User: A phenylalanine just short of the C-terminus stands out in the site on this target, a PTS EIIB type-2 domain-containing protein from Bacillota. The binder is a nanobody, numbered sequentially rather than by an antibody scheme.

Target sequence: MKIACVCAMGLGSSLILRMTVETALKQLHMKDVEVEVVDTSTARGSQADIIVSSHSFCEQLSDMGVAMIEVVNYTDANYIKEQLQKILFAQ

Starting nanobody: QVQLQESGGGLVQAGGSLRLSCAASGSTSSINAMGWYRQAPGKQRELVAVIVSGATRYADSVKGRFTISRDNAKNTVYLQMDSLRPEDTAVYYCNARIISYDSEDYWGQGTQVTVSS

This is the structural model for those sequences.
């Protein structure tokens, strides 16, 4: 399974978002998930199952039909965990 | 559009083993998640084991005893259940999920697993 974190040129914010996603996956006890940081053009060519990004990037990529997690607070692992649970697992 | 057929449930003594199977048919090419949920009488349905594009998650209560696997060529998911306990007694439901912008769930009819002491 592949998750794409789509970020602008800010390397610090990109690393923070990836770490937050990885923290959420660990709290879900998920194994064998690939997490990548990519730009929008690379995201379109990726085979990501889920995109995690800001509102503006999620809107730009909305035509892909891929499940998305829109984040405001890049350090909010609990929010990302909740969104992953909703996307990945039956209620 | 997707039909799920479960098999392999039944009655078994504690410490025994069962293997559940769930075959998907119909429009199966977009299914990227398959798994097992269970519901005991008077309890909420709970996740047992799920496989999502090779990534796995198990309920804490079954780790080390249950193993999920998927045969993509057959669109079939398996649950190997070893060291069964009476508390594993439940109806086990197969689930298939299409993960997308607007995700879809499909459910099997359920198969009874009864573990006697």

How does the binder meet that residue?

Advisor: All structures and binding outcomes here are computed, not measured. The target's Phe89 lies against the binder's Leu47, Val50, Arg57 and Arg97. Nearby, the binder's framework residues Tyr37 and Trp107 meet target Ala90, while CDR2 hydrogen-bonds to the backbone of target Met1 and Lys31.

User: The first trial makes Ile99Ser and Tyr101Met in CDR3. Ile99 rests on target Leu88, and Tyr101 shares a backbone hydrogen bond with target Gly65. Is the predicted binding stronger or weaker?

Advisor: Weaker, so the starting design stays. Neither new residue keeps a steady contact. Serine is probably too small and polar to cover a leucine, though either mutation could be responsible.

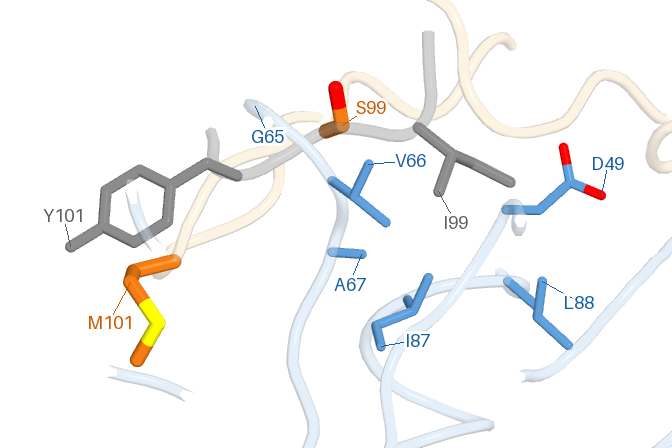
Ile99Ser and Tyr101Met near target Gly65 and Leu88, with old side chains gray, new ones orange and target residues blue. Each close-up shows one of several predicted models, with close polar atoms joined by dashes; some don't hold up in repeat predictions, and the text doesn't count them.

User: Val50Leu and Ser53Thr alter CDR2, where Val50 touches target Phe89 and Ser53 bonds to target Met1's backbone. Is the target expected to be held less tightly?

Advisor: Yes, far less tightly. Yet Leu50 adds target Leu88, and Thr53 gains hydrogen bonds to target Met1 and Asp49, so the contacts don't explain the loss.

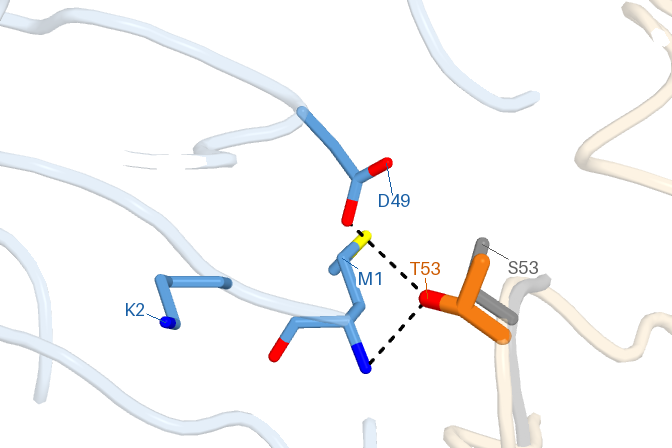
Ser53Thr beside target Met1, Lys2 and Asp49.

User: Consider Asn95Asp, Arg97Tyr and Ile99Phe in CDR3. Asn95 grazes target Ala90, Arg97 hydrogen-bonds to the backbone of target Lys86 and Ile87, and Ile99 touches target Leu88. For deciding what to keep, should this bind worse?

Advisor: Yes, far worse in the prediction, with no reliable placement on the target. Arginine can donate several hydrogen bonds to the exposed carbonyls at a helix end, which tyrosine cannot match. That is a plausible cause, but it isn't isolated.

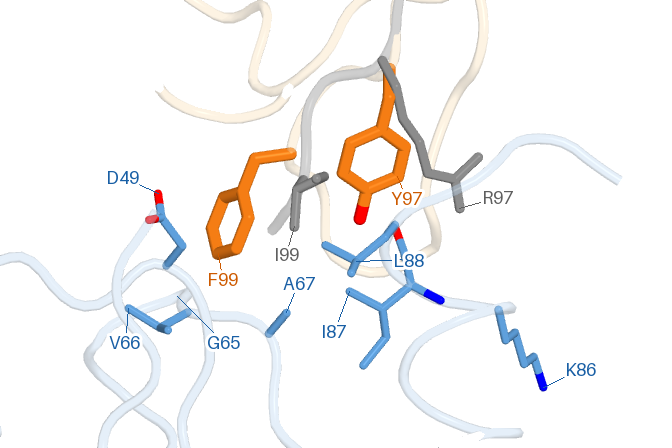
Arg97Tyr and Ile99Phe laid onto the earlier design's pose, near target Lys86, Ile87 and Leu88.

User: Next come Arg57Trp and Ser100Tyr. Arg57 bonds to target Leu28's backbone and touches target Phe89; Ser100 only brushes the target's Gly65 loop. Stronger or weaker?

Advisor: Stronger, as predicted, making this the best design so far. Trp57 keeps both contacts and adds target Met30, while Tyr100 covers target Gly65 and Val66, although binder Tyr101 lets go of Gly65. Both rings probably bury more nonpolar surface.

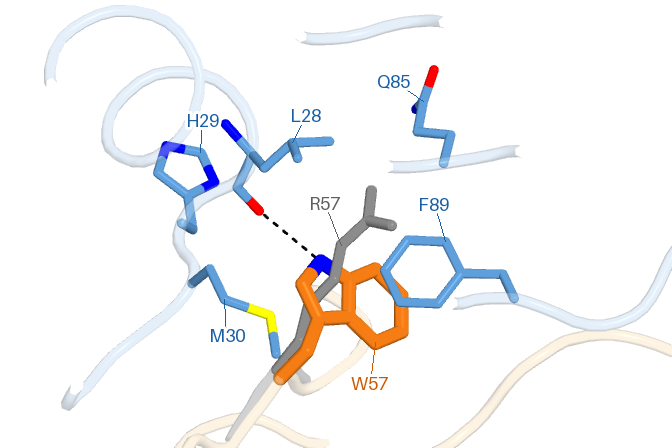
Arg57Trp beside target Leu28, Met30 and Phe89.

User: On that design, take Ile31Pro in CDR1 and Asp105Gln in CDR3. Ile31 has no steady contact, and Asp105 skims target Ala90. Does the modelled grip loosen?

Advisor: Yes, it loosens. Pro31 stays off the target and Gln105 still only skims it, so the contacts offer little explanation. Proline might distort its loop, or the lost charge might matter.

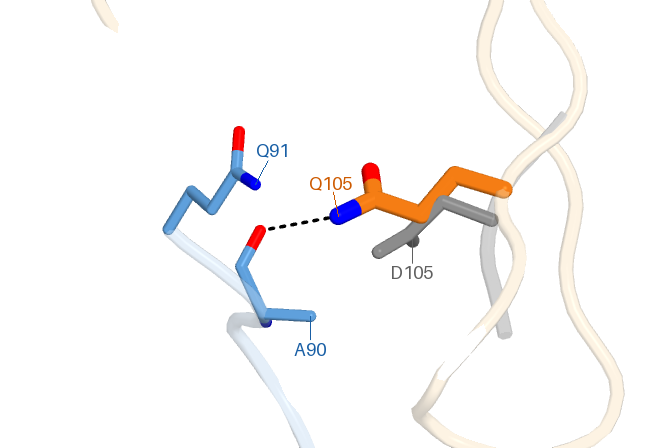
Asp105Gln near target Ala90 and Gln91.

User: What about Ala33Arg with Arg97Trp? Ala33, in CDR1, grazes target Leu88, while Arg97 now bonds to the backbone of target Ile87 and Phe89. Should this bind worse than the best design so far?

Advisor: Yes, it is predicted to be much worse, and its position on the target is uncertain. Both aromatic replacements of Arg97 coincide with this result, suggesting that its hydrogen bonds anchor the complex.

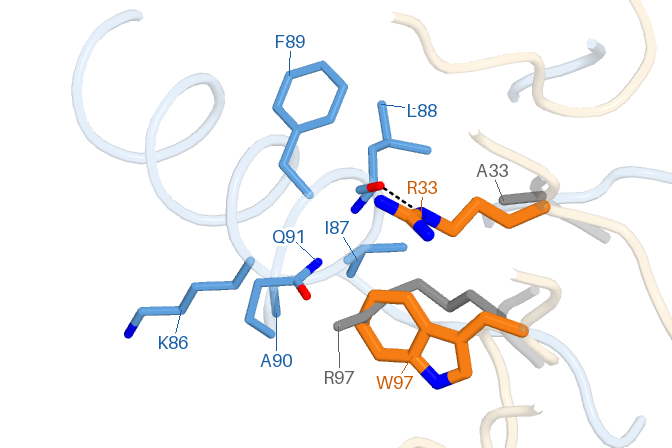
Arg97Trp and Ala33Arg near target Ile87, Leu88 and Phe89.

User: Now Ala33Arg, again beside target Leu88, comes with Thr56Tyr. Thr56, in CDR2, shares a backbone hydrogen bond with target Lys31. Is that a stronger binder or a weaker one?

Advisor: A weaker one, by prediction. Arg33 bonds to target Leu88's backbone, and Tyr56 keeps its bond while lying against target Lys31 and Asp32. However, binder Tyr37 loses target Ala90, so the long arginine may be displacing the target's tail.

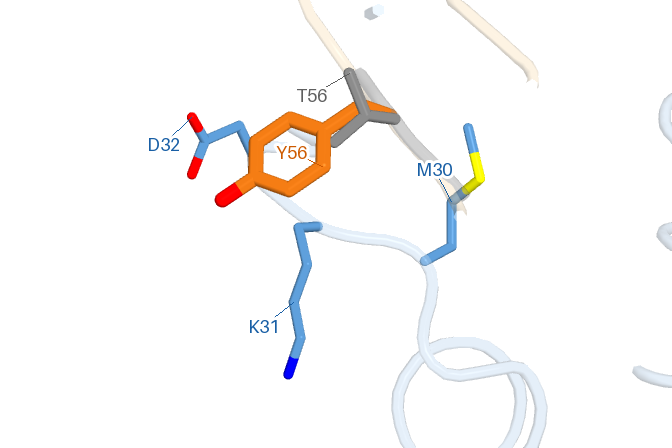
Thr56Tyr beside target Met30, Lys31 and Asp32.

User: Gly54Lys and Ala55Gln enlarge two CDR2 residues. Gly54 just reaches target Asp32, and Ala55 lightly touches target Met1 and the Met30 to Val33 stretch. Is looser binding predicted?

Advisor: Yes, far looser, with no dependable binding arrangement. This turn may have little room, or may need glycine's backbone flexibility.

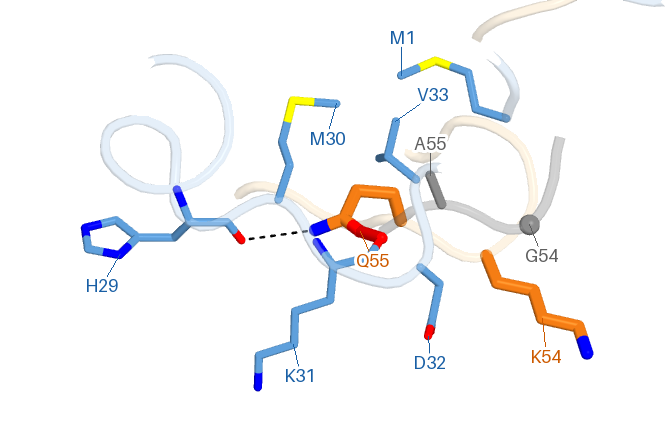
Ala55Gln and Gly54Lys near target Met1, Asp32 and Val33.

User: Suppose Thr56Tyr, at the backbone bond to target Lys31, is paired with Asp105Gln, at the edge of target Ala90. Should we expect worse binding?

Advisor: Yes, worse than the best design so far. Tyr56 again covers target Lys31 and Asp32, and Gln105 only brushes the target's tail. Asp105Gln has now appeared in two weaker variants, which casts suspicion on it without settling the cause.

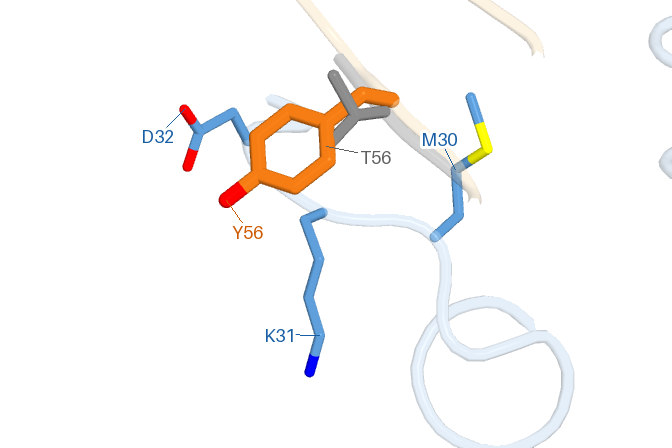
Thr56Tyr against target Lys31 and Asp32, with Met30 nearby.

User: This trial combines Asn32Gln with the reversal Trp57Arg. The binder's Asn32, in CDR1, has no steady contact, while Trp57 meets target Leu28, Met30 and Phe89. Which way does the prediction go?

Advisor: Far weaker, and the complex cannot be placed with confidence. Losing tryptophan's broad surface probably hurts, but the starting design binds in the model with Arg57, so Asn32Gln may contribute too.

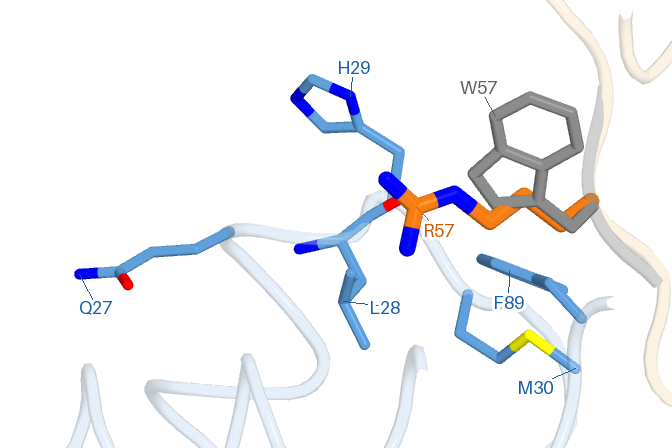
Trp57Arg laid onto the earlier design's pose, near target Leu28, Met30 and Phe89.

User: Take Asn32Arg, Gly54Ile and Asp105Phe. The binder's Asn32 is off the target, Gly54 grazes target Asp32, and Asp105 grazes target Ala90. Is the target bound less tightly?

Advisor: Yes, much less tightly in the model. Arg32 forms a salt bridge with target Asp49, Ile54 presses on target Asp32, and Phe105 covers target Ala90. But binder Ser53 loses target Met1, so these gains may come at the price of CDR2's backbone pairing.

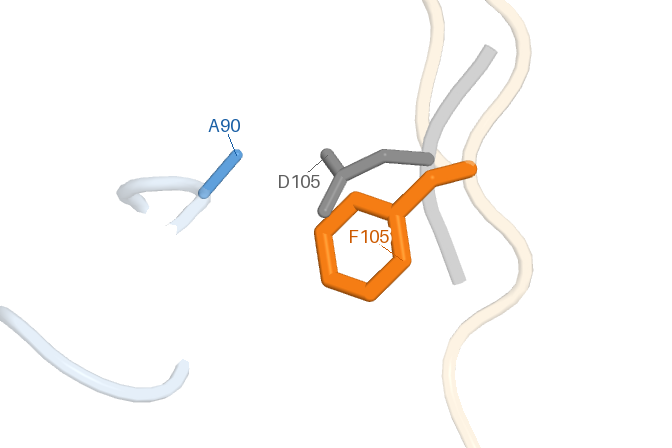
Asp105Phe beside target Ala90.

User: Next are Ser53Arg, Ile99Phe and Tyr100Phe. Ser53 bonds to target Met1 and Asp49, Ile99 now touches target Ala67 and Ile87, and Tyr100 covers target Gly65 and Val66. Should this variant bind worse?

Advisor: No, it is predicted to bind better, and it becomes the best design so far. Arg53 keeps the backbone bond and forms a salt bridge with target Asp49, while binder Val52 gains a backbone bond to target Met1. Phe99 spans target Ile50, Ile87 and Leu88, and Phe100 retains only target Gly65. Charge pairing and a better-filled hydrophobic patch probably share the credit.

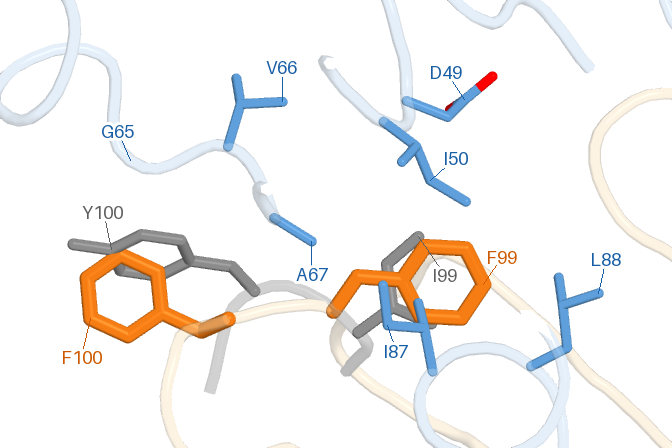
Ile99Phe and Tyr100Phe among target Ile50, Gly65, Ile87 and Leu88.

User: From there, try Val50Gly, Phe99Tyr and Phe100Met. Val50 touches target Phe89, Phe99 fills that patch, and Phe100 rests on target Gly65. Stronger or weaker?

Advisor: Far weaker, the prediction says. Gly50 leaves target Phe89, and Tyr99 keeps only target Ile87, although Met100 still reaches target Gly65. Thinning two hydrophobic contacts at once is the likely cost.

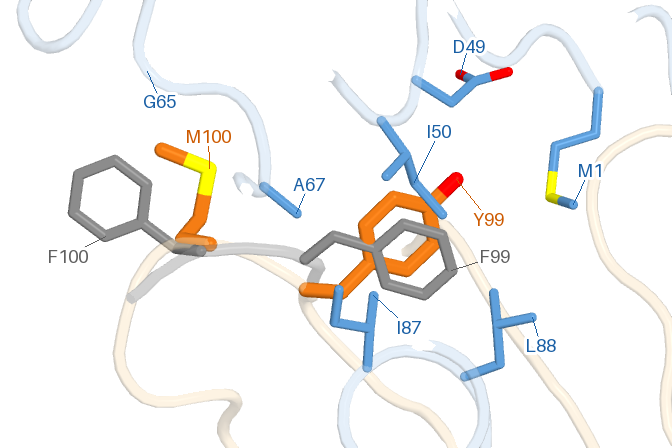
Phe99Tyr and Phe100Met near target Ile50, Gly65 and Ile87.

User: How about Phe99Leu, Phe100His and Asp105Glu? The old residues lie on the target's Ile50 patch, Gly65 and Ala90, respectively. Is a looser hold expected?

Advisor: Yes, a much looser one. Leu99 keeps only target Ile87, while His100 and Glu105 make just glancing contact. Leucine is hydrophobic, but apparently lacks the reach to span the patch.

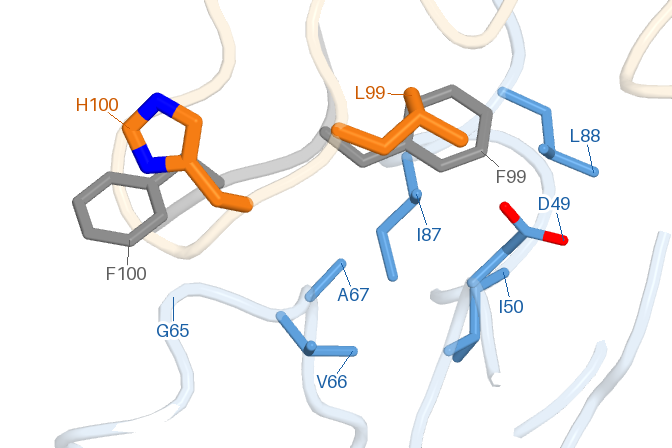
Phe99Leu and Phe100His near target Ile50, Gly65 and Ile87.

User: Here Phe99Leu joins Ala55Leu and Tyr101Arg. Phe99 sits in its patch, Ala55 touches target Met1, and Tyr101 skims target Ser62. Should this do worse than the best design so far?

Advisor: Yes, predicted binding is far worse. Leu99 again holds only target Ile87, and Arg101 adds nothing. Leu55 reaches target Asp32 and Val33, but CDR2 loses its backbone bonds to target Met1 and Lys31, perhaps pried away by the extra bulk.

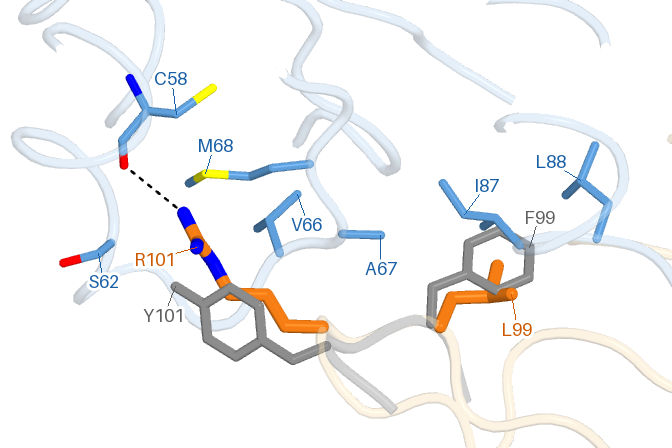
Phe99Leu and Tyr101Arg near target Ser62, Ile87 and Leu88.

User: With just Phe99Tyr and Tyr101Leu, replacing the ring on target Ile50, Ile87 and Leu88 and the one grazing target Ser62, is the binder stronger or weaker?

Advisor: Much weaker, as computed. Tyr99 touches target Ala67 and Ile87 but loses the other two, and Leu101 has no steady contact. Since Tyr101 was peripheral, the likelier problem is a hydroxyl in a nonpolar patch.

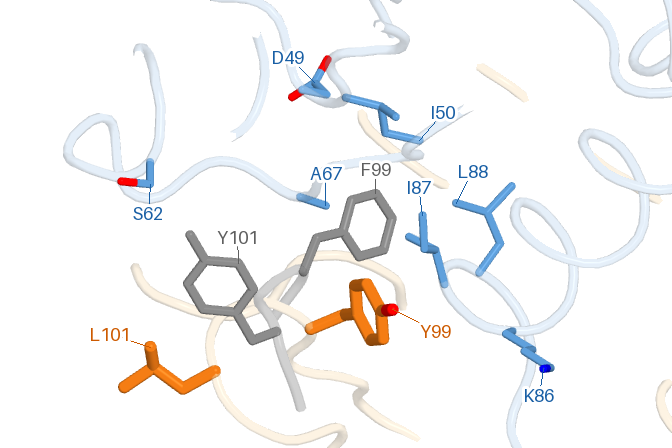
Phe99Tyr and Tyr101Leu near target Ile50, Ser62, Ala67 and Ile87.

User: Consider Trp57Ile, Phe99Tyr and Phe100Gln. Trp57 meets target Leu28, Met30 and Phe89, Phe99 occupies its patch, and Phe100 covers target Gly65. Does the modelled binding loosen?

Advisor: Yes, greatly. Ile57 keeps the nonpolar contacts but cannot donate a side-chain hydrogen bond to target Leu28. Tyr99 misses target Ile50, Gln100 only skims the target, and CDR2 loses two backbone bonds. Several losses probably add up.

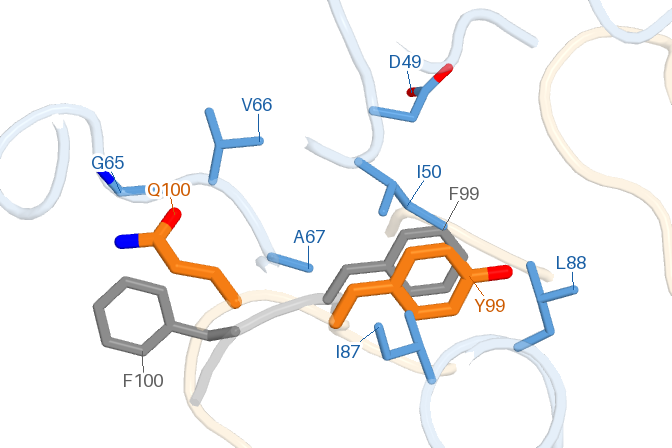
Phe99Tyr and Phe100Gln near target Ile50, Gly65, Ile87 and Leu88.

User: Now Val52Leu and Ser103Gln. Val52 lies against target Met1 and bonds to its backbone, while Ser103, in CDR3, grazes target Ile87. Should we expect worse binding here?

Advisor: Yes, far worse. Leu52 touches target Met1 and Asp49 but loses the backbone bond, and Gln103 remains marginal. Valine's compact, strand-favoring shape may suit this pairing better.

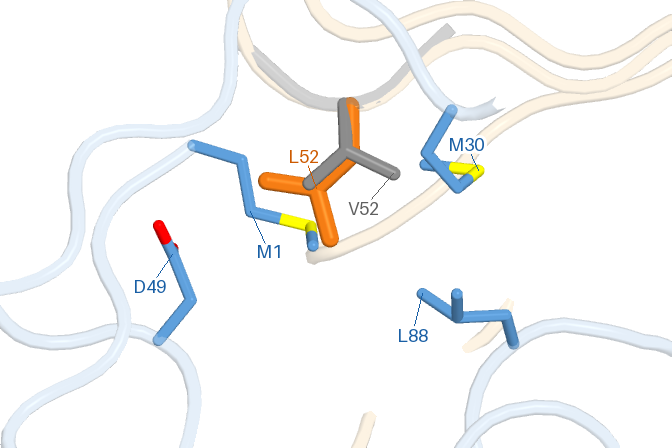
Val52Leu among target Met1, Met30 and Asp49.

User: Take Thr56Tyr with Phe100Tyr. Thr56 bonds to target Lys31's backbone, and Phe100 rests on target Gly65. Is this a stronger binder or a weaker one?

Advisor: A stronger one in the prediction, and both mutations are kept. Tyr56 preserves the bond and covers target Lys31 and Asp32, while Tyr100 regains target Val66. Binder Val52 and Ala55 also pick up target Met30 and Val33. The rings probably extend the interface at both edges, and Tyr56's earlier setbacks may reflect its accompanying mutations.

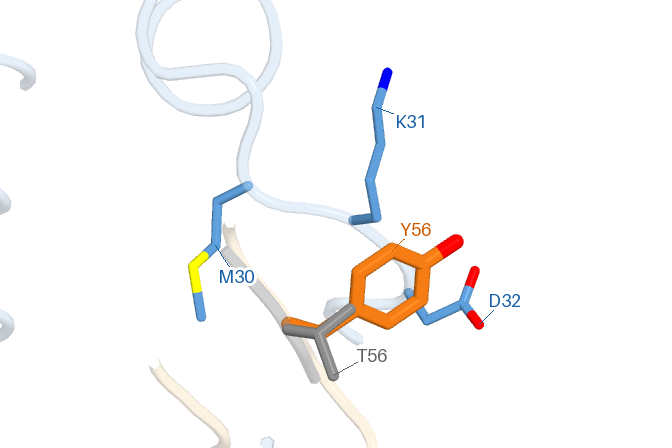
Thr56Tyr alongside target Met30, Lys31 and Asp32.

User: Which design is best overall?

Advisor: That one, carrying Ser53Arg, Thr56Tyr, Arg57Trp, Ile99Phe and Ser100Tyr. It is predicted to bind far better than the start, with a confidently modelled interface.

Its sequence is: QVQLQESGGGLVQAGGSLRLSCAASGSTSSINAMGWYRQAPGKQRELVAVIVRGAYWYADSVKGRFTISRDNAKNTVYLQMDSLRPEDTAVYYCNARIFYYDSEDYWGQGTQVTVSS

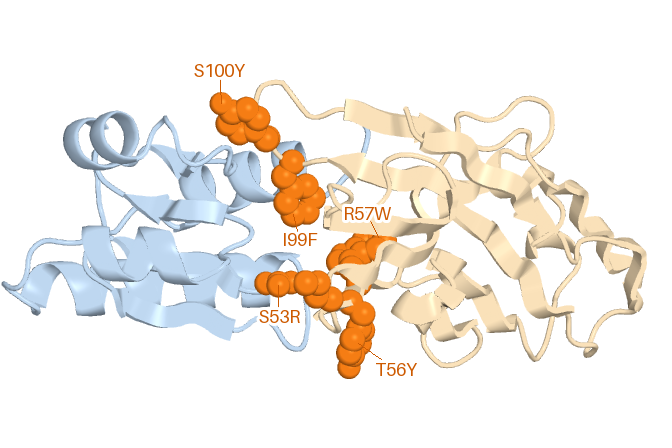
The whole final complex, with the target pale blue, the binder pale orange and side chains that differ from the start as orange spheres.

User: What does this target want from a binder?

Advisor: The predictions favor enclosing target Phe89 with the binder's Leu47, Val50, Trp57 and Arg97, and holding target Ala90 with Tyr37 and Trp107. Arg97 supplies hydrogen bonds to the target's helix end, and Trp57 combines nonpolar bulk with a donor for target Leu28.

They favor phenylalanine at binder position 99, spanning target Ile50, Ile87 and Leu88, and tyrosine at 100 over target Gly65 and Val66. In CDR2, they favor intact backbone pairing with target Met1 and Lys31, a positive Arg53 facing target Asp49, and tyrosine at 56.

They disfavor aromatics at binder position 97, leucine or tyrosine at 99, extra bulk at 52, 54 and 55, and replacing Val50 or Asp105. Every trial changes several residues, so these preferences are inferences. Added contacts often fail to improve predicted binding, especially when existing backbone hydrogen bonds are lost.